Interviewer: The target is a bacterial (d)CMP kinase, with this sequence: MAKITIFGLAGTGTSSVGKILAAKLGYTFLSSGMLFRKMAQENDMSLQDFEKLTNQDPQYDKKLDREIKNFGEKNDNFVVESRLAWHFIPDSIKIKLECDFETRVKRVAARDKISFEEAREHTEFREKMIAERYRKYYGITDFTDEKFDLVIDTANIDVEAVVGKIEKVVVI

The starting design is a 63-residue minibinder: SNKELAERFAEIHFGDKSSSEVIQEKIKKLIREMPQGLINMLKYLFGLTDEEAKEVADYYLSQ

Modelled complex:
């Protein structure tokens, strides 16, 4: 019986790892992306139109964070992938995935089908904005490895190996 | 309807608007590998009972 949270910056593999881990454990999987897409459906909007509507509006991020907190309080046997689930679900096993900046940018560029330079600029800007948002709204500035129960570098390791490392921590 | 909820779940979980065979196979794999996890996701996302969530999952198996 475990509550598992996965944190990682864009390009670290959090979604793939989270989905595979949940499947192997028979656990519920939830992510900020899933909740955002559900919210778009509830507003009868395409994902692209909803992204335009909600961009730069902190109330939607706060609503997603609140929903994740409530989910973690009321449920067990889950994997939650989000940026702040480790903070809002303090009784979770807290996993951090990390990866060097250039490898993360390369993965983002491939995923989004854009140039490396476009991905680099977007990644730098977004990570800076998000860090300021968490500081401003929640006073959260400390994402050091000490906050997490397991930290895994994903630059040169496949998804199955990452999942295997997490399973060892969850099972005693 | 069960079809409508099944299609909404696929979009939410996979990020894809799909009635395609690829997404149907991905959902069937979820049902086999984490049947209780899928039921719990459907219940949480759509406010369903156990039985209602099972009916949505069974819709995919009937395809």
């Amino acid at each position: 019986m475990a509550k598992i949270t996965i944190f990682g910056l864009a390009g670290t593999g959090t979604s793939s790892v989270g989905k595979i881990l949940a499947a192997k454990l028979g656990y519920t999987f939830l992510s900020s992306g899933m909740l955002f897409r559900k919210m778009a459906q509830e507003n009868d909007m395409s994902l692209q139109d909803f992204e335009k509507l909600t961009n730069q509006d902190p109330q939607y991020d706060k609503k997603l964070d609140r929903e994740i907190k409530n989910f973690g309080e009321k449920n067990d046997n889950f994997v939650v992938e989000s940026r702040l689930a480790w903070h809002f679900i303090p009784d979770s096993i807290k996993i951090k995935l990390e990866c060097d900046f250039e490898t993360r940018v390369k993965r983002v560029a491939a995923r989004d089908k854009i140039s490396f330079e476009e991905a680099r600029e977007h990644t730098e800007f977004r990570e800076k904005m998000i860090a300021e948002r968490y500081r401003k709204y929640y006073g959260i500035t400390d994402f050091t490895d000490e906050k997490f129960d397991l930290v895994i570098d994903t630059a040169n390791i496949d998804v199955e190996a990452v999942v295997g490392k997490i399973e060892k921590v969850v099972v005693i | 309807s069960n079809k409508e909820l099944a299609e909404r779940f696929a979009e939410i979980h996979f990020g894809d608007k799909s009635s395609s065979e690829v997404i149907q196979e991905k959902i069937k794999k979820l049902i086999r590998e984490m049947p209780q996890g899928l039921i719990n996701m459907l219940k949480y996302l759509f406010g369903l009972t156990d039985e209602e969530a099972k009916e949505v999952a069974d819709y995919y198996l009937s395809q």

Where does it sit?

Designer: Across the target's helical residues Lys19 to Ala23 and Met34 to Gln41, and the strand from Thr28 to Leu30, reaching Glu67 and Phe71. All structures here are computed, and so is every judgment of a mutation's effect on binding. Each design is compared with the incumbent, the best so far.

Interviewer: Take Met34Gln/Tyr44Lys on the binder. Its loop residue Met34 rests on target Ala22 and Ala23, while Tyr44 packs against target Leu30, Glu67 and Phe71 and hydrogen-bonds to Glu67.

Designer: The calculation strongly disfavors it, and finds no reliable placement. Lysine could pair with the glutamate but probably cannot replace a ring against leucine and phenylalanine. The glutamine may contribute too.

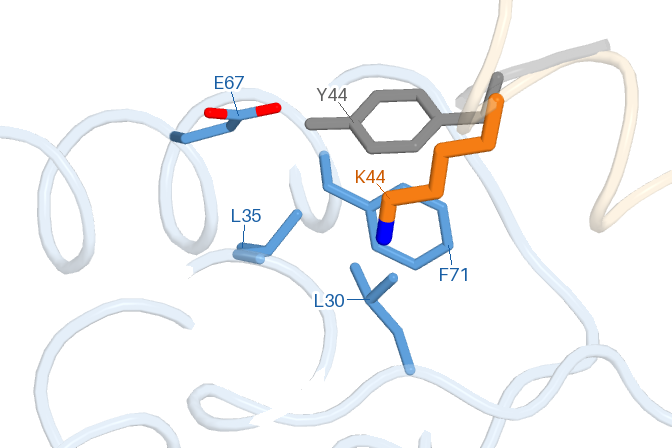
Tyr44Lys near target Leu30, Glu67 and Phe71, with the old side chain gray, the new one orange and target residues blue. The close-ups each come from a single predicted structure, whose polar contacts are dashed; the text follows the consensus of the predictions, so the two can differ.

Interviewer: And Met34Asn/Asp58Glu? That changes the same methionine, plus a helix 4 aspartate with no steady target contact.

Designer: A large predicted gain, and the new incumbent. Asn34 packs on target Ala23 and Gly26 and hydrogen-bonds to the backbone of Tyr27, while Glu58 stays out of contact. A short amide plausibly suits this exposed backbone, though the two mutations aren't separated.

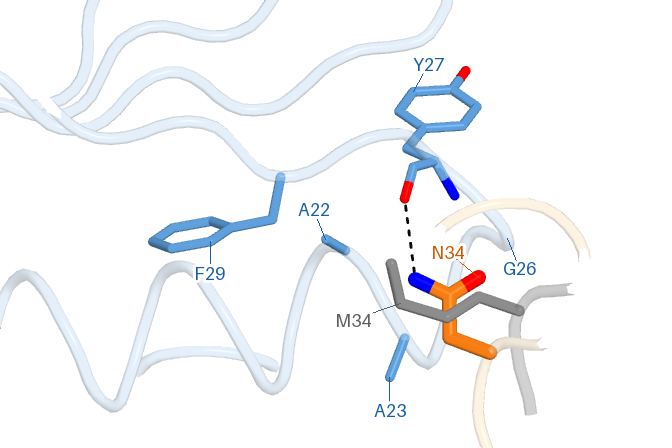
Met34Asn near target Ala23, Gly26 and Tyr27.

Interviewer: What about Arg8Glu/Ile12Glu, in helix 1? Arg8 packs and hydrogen-bonds with target Gln41. Ile12 lies against target Met34, Lys38 and Gln41, with a backbone hydrogen bond to Arg37.

Designer: It is far less likely to bind, by the model, which cannot settle on a pose. Despite the basic residues nearby, position 12 may need a nonpolar group against the methionine and the lysine's hydrocarbon stem.

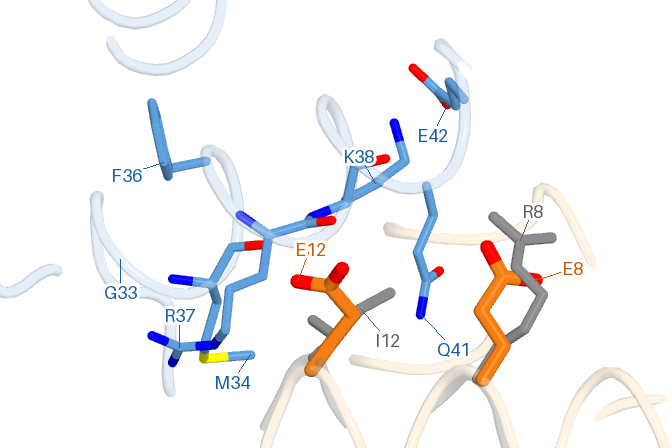
Arg8Glu/Ile12Glu near target Met34, Arg37, Lys38 and Gln41.

Interviewer: Ile12Val/Glu33Pro shortens that isoleucine and replaces a helix 2 glutamate that grazes target Ala23.

Designer: That is predicted to destabilize the complex severely, leaving no dependable pose. Valine may reach too little of the patch, or proline may distort the end of helix 2.

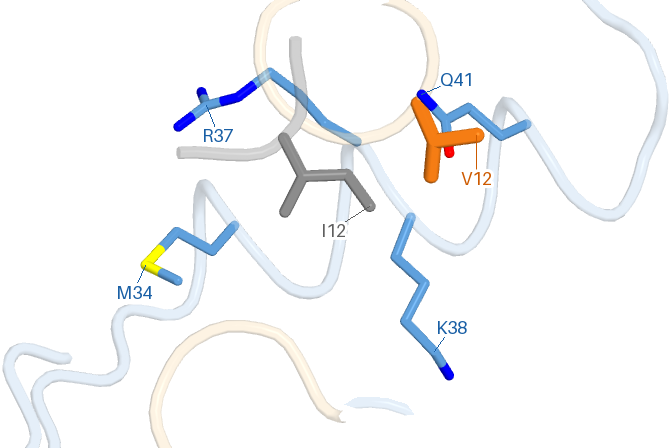
Ile12Val near target Met34, Lys38 and Gln41.

Interviewer: How does Arg8Lys/Glu21Gly fare? Arg8 holds target Gln41, and Glu21, in helix 2, has no lasting contact.

Designer: Predicted binding is essentially unchanged, so the incumbent stays. Lys8 keeps the packing and backbone bond to Gln41 but loses the side-chain hydrogen bond, which therefore seems dispensable.

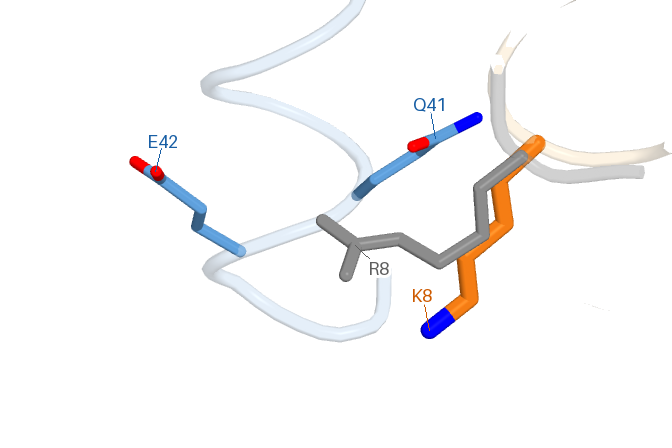
Arg8Lys near target Gln41 and Glu42.

Interviewer: Then Arg8Pro/Ser20Asp, changing that arginine and a loop serine that makes no steady contact?

Designer: The calculation favors it, and it becomes the incumbent. Pro8 keeps only the backbone bond to target Gln41, and Asp20 stays free. Binder Phe14 and Ile27 now pack on target Lys19, and Ile27 also on Ile20. Binder Glu11 loses its bond to Gln41, and Asn34 its hold on Ala23 and Tyr27. Proline usually strains a helix, so the local contacts don't explain this; a small shift in seating might.

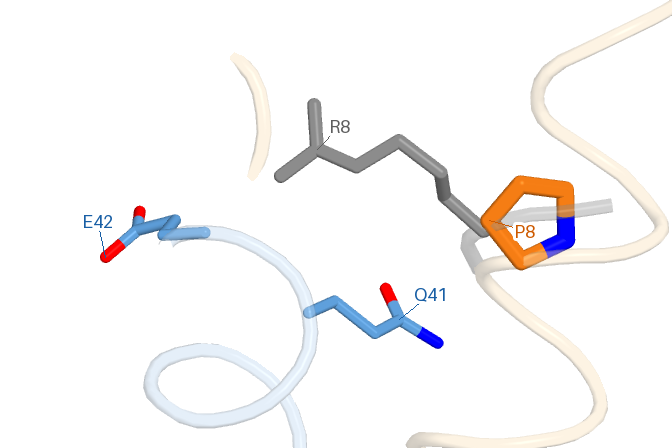
Arg8Pro near target Gln41 and Glu42.

Interviewer: Consider Leu30Met/Leu45Ile. Binder Leu30, in helix 2, packs on target Ala23 and Lys24, and Leu45, in helix 3, on target Lys38.

Designer: A large predicted loss, with no trustworthy pose. Both replacements are hydrophobic, so shape may matter: methionine is longer and more flexible, and isoleucine branches closer to the backbone.

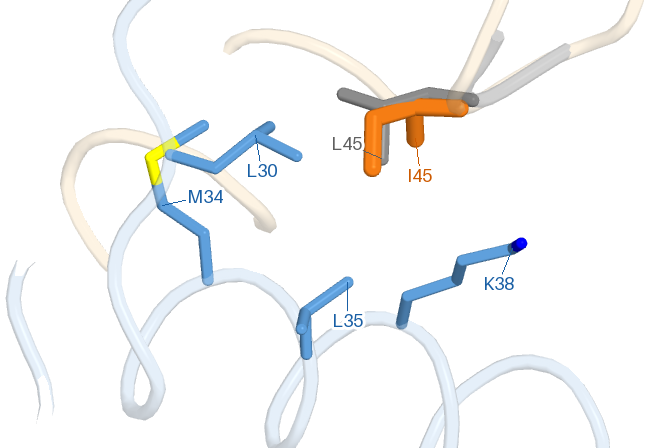
Leu45Ile near target Leu30, Met34, Leu35 and Lys38.

Interviewer: Lys26Arg/Leu30Met pairs that methionine with a change to a helix 2 lysine that brushes target Glu160.

Designer: It is predicted to weaken binding greatly. Neither new residue holds a steady contact, and binder Phe14 and Ile27 leave the target's Lys19 and Ile20 patch, although Glu11 and Asn34 pick up contacts. Leu30Met is common to both designs, which casts suspicion on it.

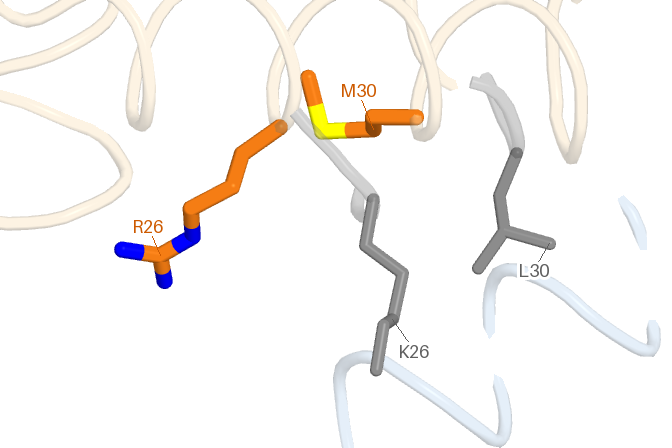
Lys26Arg/Leu30Met, with no target residue near enough to be drawn.

Interviewer: What of Ile12Gln/Asn34Gln? Ile12 sits on the patch around target Met34, and Asn34 now rests on target Gly26.

Designer: This one is heavily disfavored by the calculation. Gln34 keeps Gly26 and bonds to the backbone of target Lys24, but Gln12 makes no steady contact. Binder Pro8 and Glu11 lose their backbone bonds to the target, suggesting that helix 1 loosens without a hydrophobic anchor.

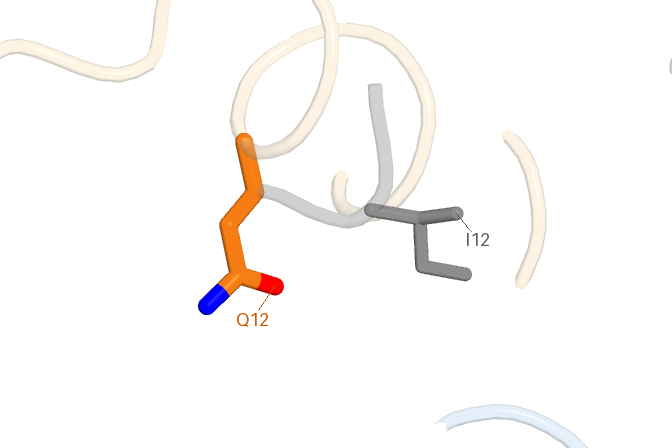
Ile12Gln, with no target residue within drawing range.

Interviewer: His13Phe/Lys17Asp? His13, in helix 1, packs on target Lys19 and bonds to it through the backbone. Lys17, in the following loop, lies against target Arg111.

Designer: It is more likely to bind, by the model, and takes over as incumbent. Phe13 keeps both interactions and extends to target Phe29 and Met34, while binder Phe14 leaves Lys19. Asp17 has no steady contact. A nonpolar ring probably fills the hollow better, and removing a positive charge beside Arg111 may also help.

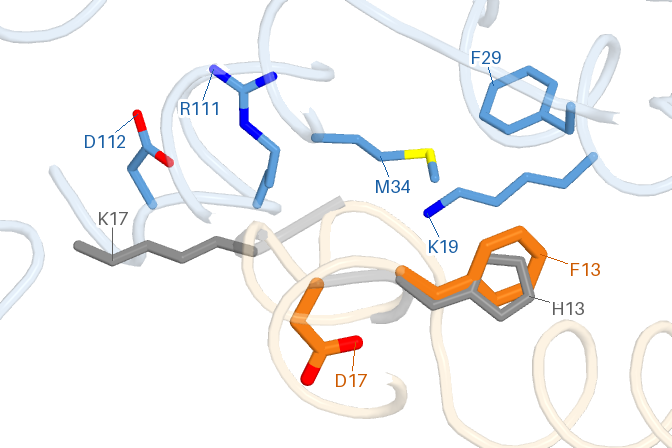
His13Phe/Lys17Asp near target Lys19, Phe29, Met34 and Arg111.

Interviewer: Now Leu30Arg/Leu45Val. Binder Leu30 covers target Ala23 and Lys24, while Leu45 at this point only skims target Leu30, Met34, Leu35 and Lys38.

Designer: The predicted loss is large. Arg30 forms a salt bridge with target Glu160 but brings its charge close to Lys24. Val45 packs on target Lys38, and binder Tyr44 loses its packing on Glu67. The bridge apparently cannot make up for replacing the leucines.

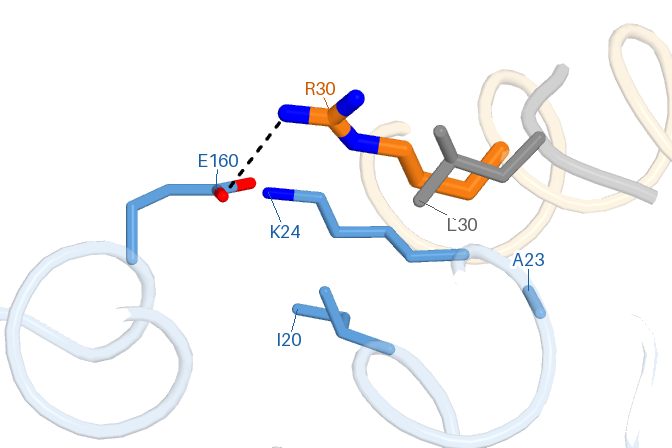
Leu30Arg near target Ala23, Lys24 and Glu160.

Interviewer: And Ile12Leu/Lys26Arg? Ile12 is on its usual patch, and Lys26 now packs on target Ile20 and Glu160.

Designer: The model sees little difference, and the incumbent stands. Leu12 keeps the backbone bond and packs on target Arg37, Lys38 and Gln41, so a similarly sized hydrophobe seems acceptable. Arg26 bridges to Glu160, perhaps offset by its closeness to target Lys24. Its tolerance here points again to methionine in Lys26Arg/Leu30Met.

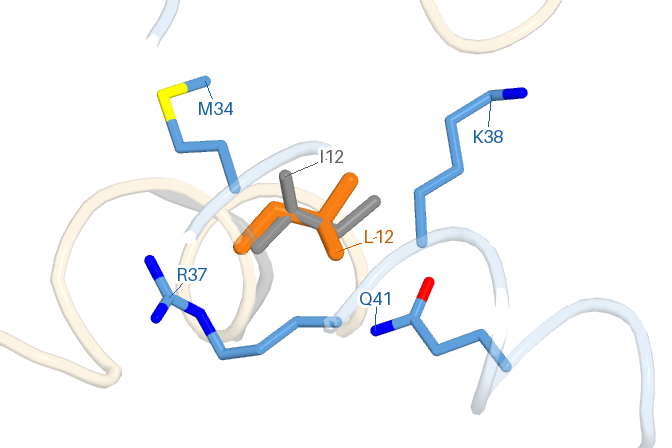
Ile12Leu near target Met34, Arg37, Lys38 and Gln41.

Interviewer: Phe13Glu/Ile23Gln changes the ring against target Lys19, Phe29 and Met34, and a helix 2 isoleucine at the fringe of target Ser16, Ile20 and Val159.

Designer: It is predicted to destabilize the complex substantially. Glu13 keeps the backbone bond but none of the packing, and forms no salt bridge with Lys19. Gln23 bonds to Ser16, while binder Lys26 loses its contacts. Giving up the ring is the likeliest cost.

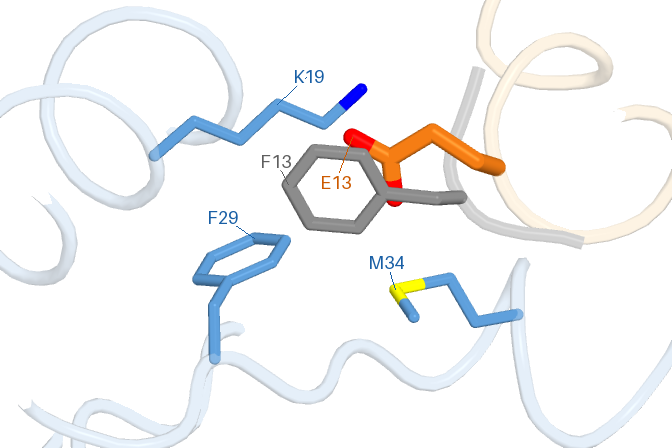
Phe13Glu near target Lys19, Phe29 and Met34.

Interviewer: What happens with Asp16Asn/Leu45Ala? Asp16, in the loop, forms a salt bridge with target Arg37, and Leu45 lightly touches the patch around target Leu35.

Designer: Predicted binding weakens sharply. Neutral Asn16 loses the bridge and only grazes target Arg37 and Arg111. Ala45 packs on target Lys38, but binder Met41 loses its packing on Phe29, and Tyr44 on Glu67. Lost charge pairing, an unsettled helix 3, or both could be responsible.

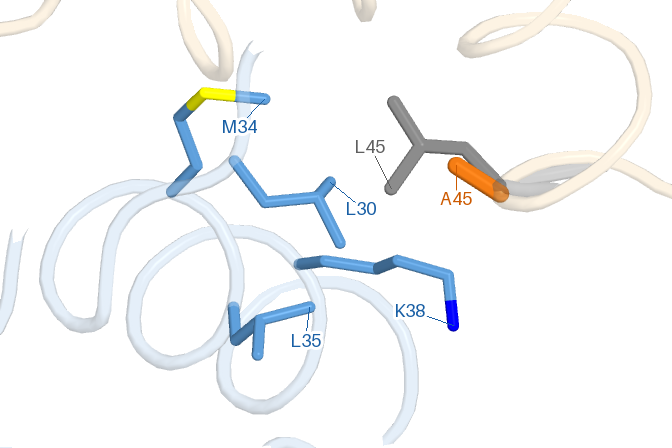
Leu45Ala near target Leu30, Met34, Leu35 and Lys38.

Interviewer: Phe13Ser/Ser19Ala takes that same ring, with a loop serine that has no stable contact.

Designer: By the model, it is much less likely to bind. Ser13 retains just the backbone bond to target Lys19, and Ala19 stays out of contact. Serine presumably leaves the space beside target Phe29 and Met34 unfilled.

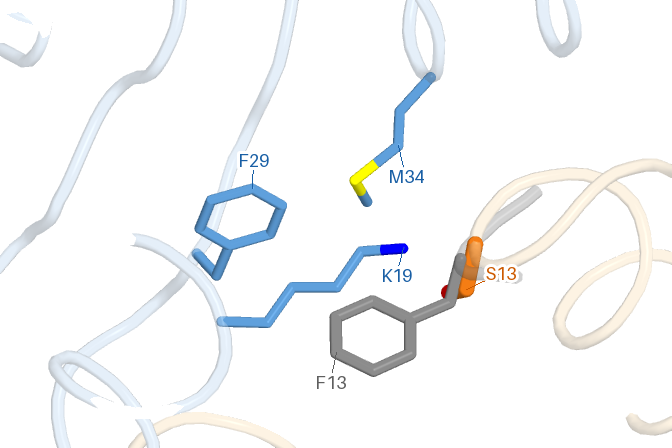
Phe13Ser near target Lys19, Phe29 and Met34.

Interviewer: How about Gly15Gln/Gln36His? Gly15, in the loop, just reaches target Arg37, and Gln36, in helix 3, just reaches target Gly26.

Designer: The calculation disfavors it by a wide margin. Gln15 has no steady contact, and His36 remains marginal. Binder Glu11 loses its backbone bond to Arg37, and Lys26 and Asn34 lose some packing. The mutated residues' contacts explain little, but glycine may allow a turn that glutamine resists.

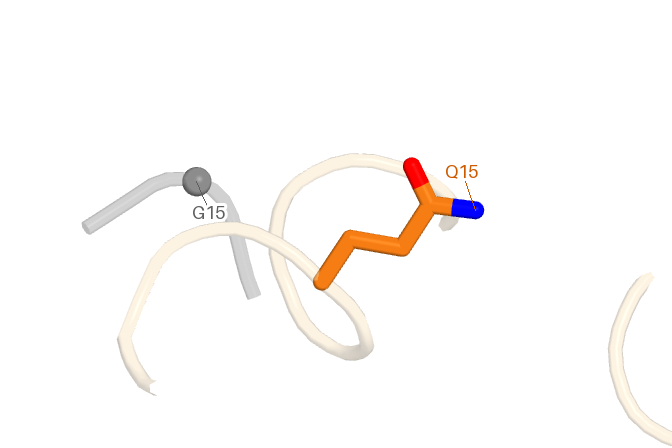
Gly15Gln, with no target residue close enough to appear.

Interviewer: And Phe13Tyr/Gly37Ala? Phe13 fills its hollow, and Gly37, in helix 3, shares a backbone hydrogen bond with target Gly26.

Designer: A predicted loss, though a moderate one. Tyr13 keeps the phenylalanine's contacts. Ala37 packs on Gly26 in place of the hydrogen bond, and binder Asn34 loses its contact there. The methyl may crowd a close backbone approach, or the hydroxyl may fit the hollow poorly.

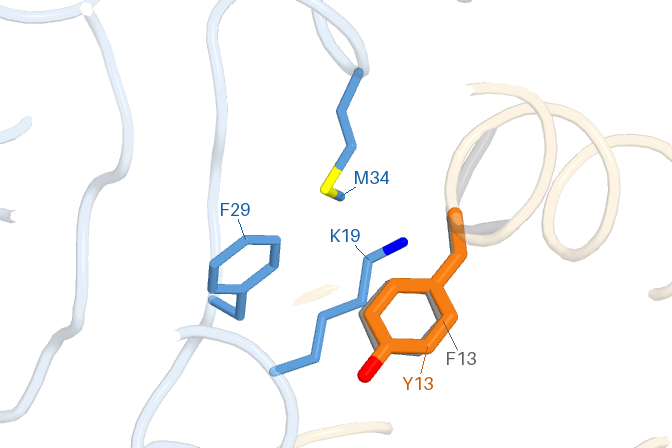
Phe13Tyr near target Lys19, Phe29 and Met34.

Interviewer: Pro8Arg/Glu58Asp restores the starting residues at those positions. Pro8 has its backbone bond to target Gln41, and Glu58 has no steady contact.

Designer: Binding is predicted to stay about level, so the incumbent remains. Arg8 regains its packing and side-chain bond with Gln41, and Asp58 stays free. That suggests the earlier predicted gains owed more to the accompanying Ser20Asp and Met34Asn, though neither appears alone.

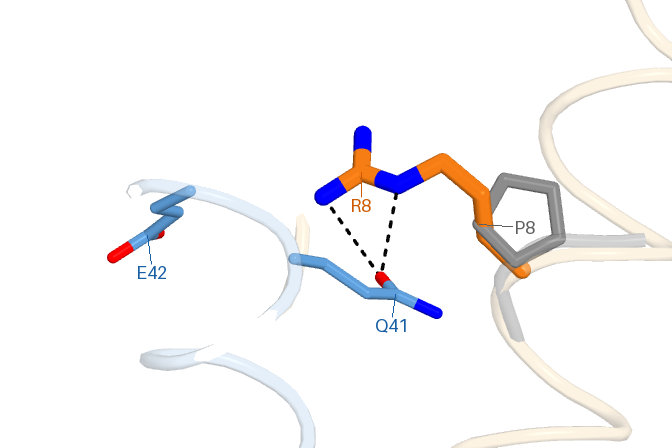
Pro8Arg near target Gln41 and Glu42.

Interviewer: What about Phe13Leu/Leu45Arg? The ring lies against target Lys19, Phe29 and Met34, and the leucine skims target Leu30, Met34, Leu35 and Lys38.

Designer: It is strongly disfavored by the calculation, with no credible pose. Leucine may be a poor stand-in for a flat ring, and arginine would put a positive charge beside a hydrophobic patch and target Lys38.

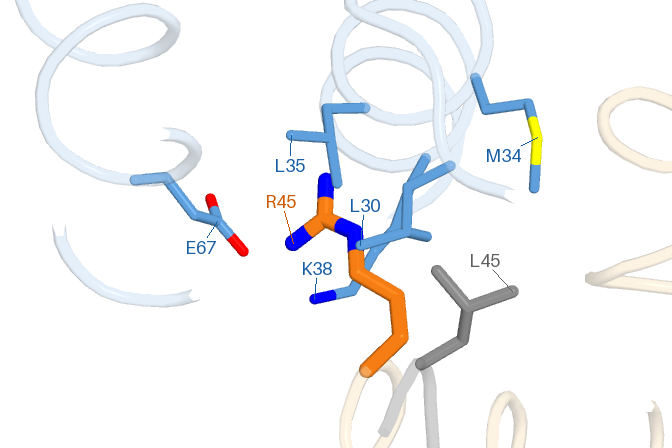
Leu45Arg near target Leu30, Met34, Leu35 and Lys38.

Interviewer: Which design comes out best overall?

Designer: The one carrying Arg8Pro/His13Phe/Lys17Asp/Ser20Asp/Met34Asn/Asp58Glu. It is far more likely to bind than the start, by the model, and its interface is predicted with confidence. Its sequence is: SNKELAEPFAEIFFGDDSSDEVIQEKIKKLIRENPQGLINMLKYLFGLTDEEAKEVAEYYLSQ

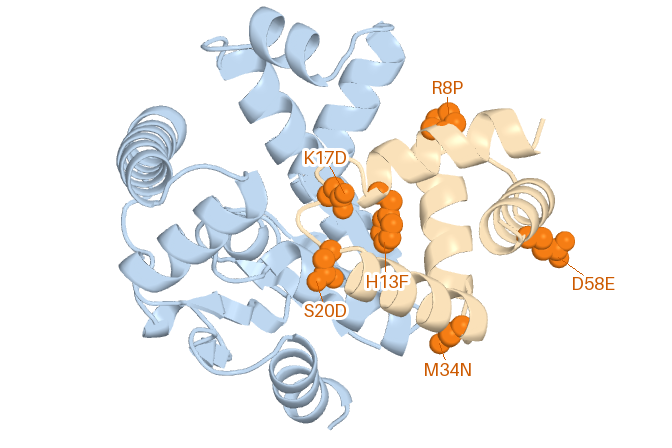
The whole final complex, with the target pale blue, the binder pale orange and side chains that differ from the start as orange spheres.

Interviewer: So what does this target want from a binder?

Designer: The predictions favor nonpolar anchors edged by hydrogen bonds, with the caution that every mutation came in a pair. In helix 1, they favor isoleucine or leucine at 12, by target Lys38 and Gln41, and phenylalanine at 13, against target Lys19, Phe29 and Met34. The next loop does best with Gly15, an Asp16 that pairs with target Arg37, and aspartates at 17 and 20.

In helix 2, binder Ile27 and Leu30 cover the target from Lys19 to Lys24, with lysine or arginine at 26 facing Glu160. Binder Asn34 and Gly37 fit closely against target Gly26. In helix 3, Met41 lies on target Thr28 and Phe29, and Tyr44 on target Leu30, Glu67 and Phe71. Leu45 is worth keeping despite its light contact, since every design replacing it is disfavored. Positions 8 and 58 look tolerant.

The calculations argue against shrinking the anchors or making them polar, enlarging the glycines at 15 and 37, and trading Leu30 for methionine or for a salt bridge.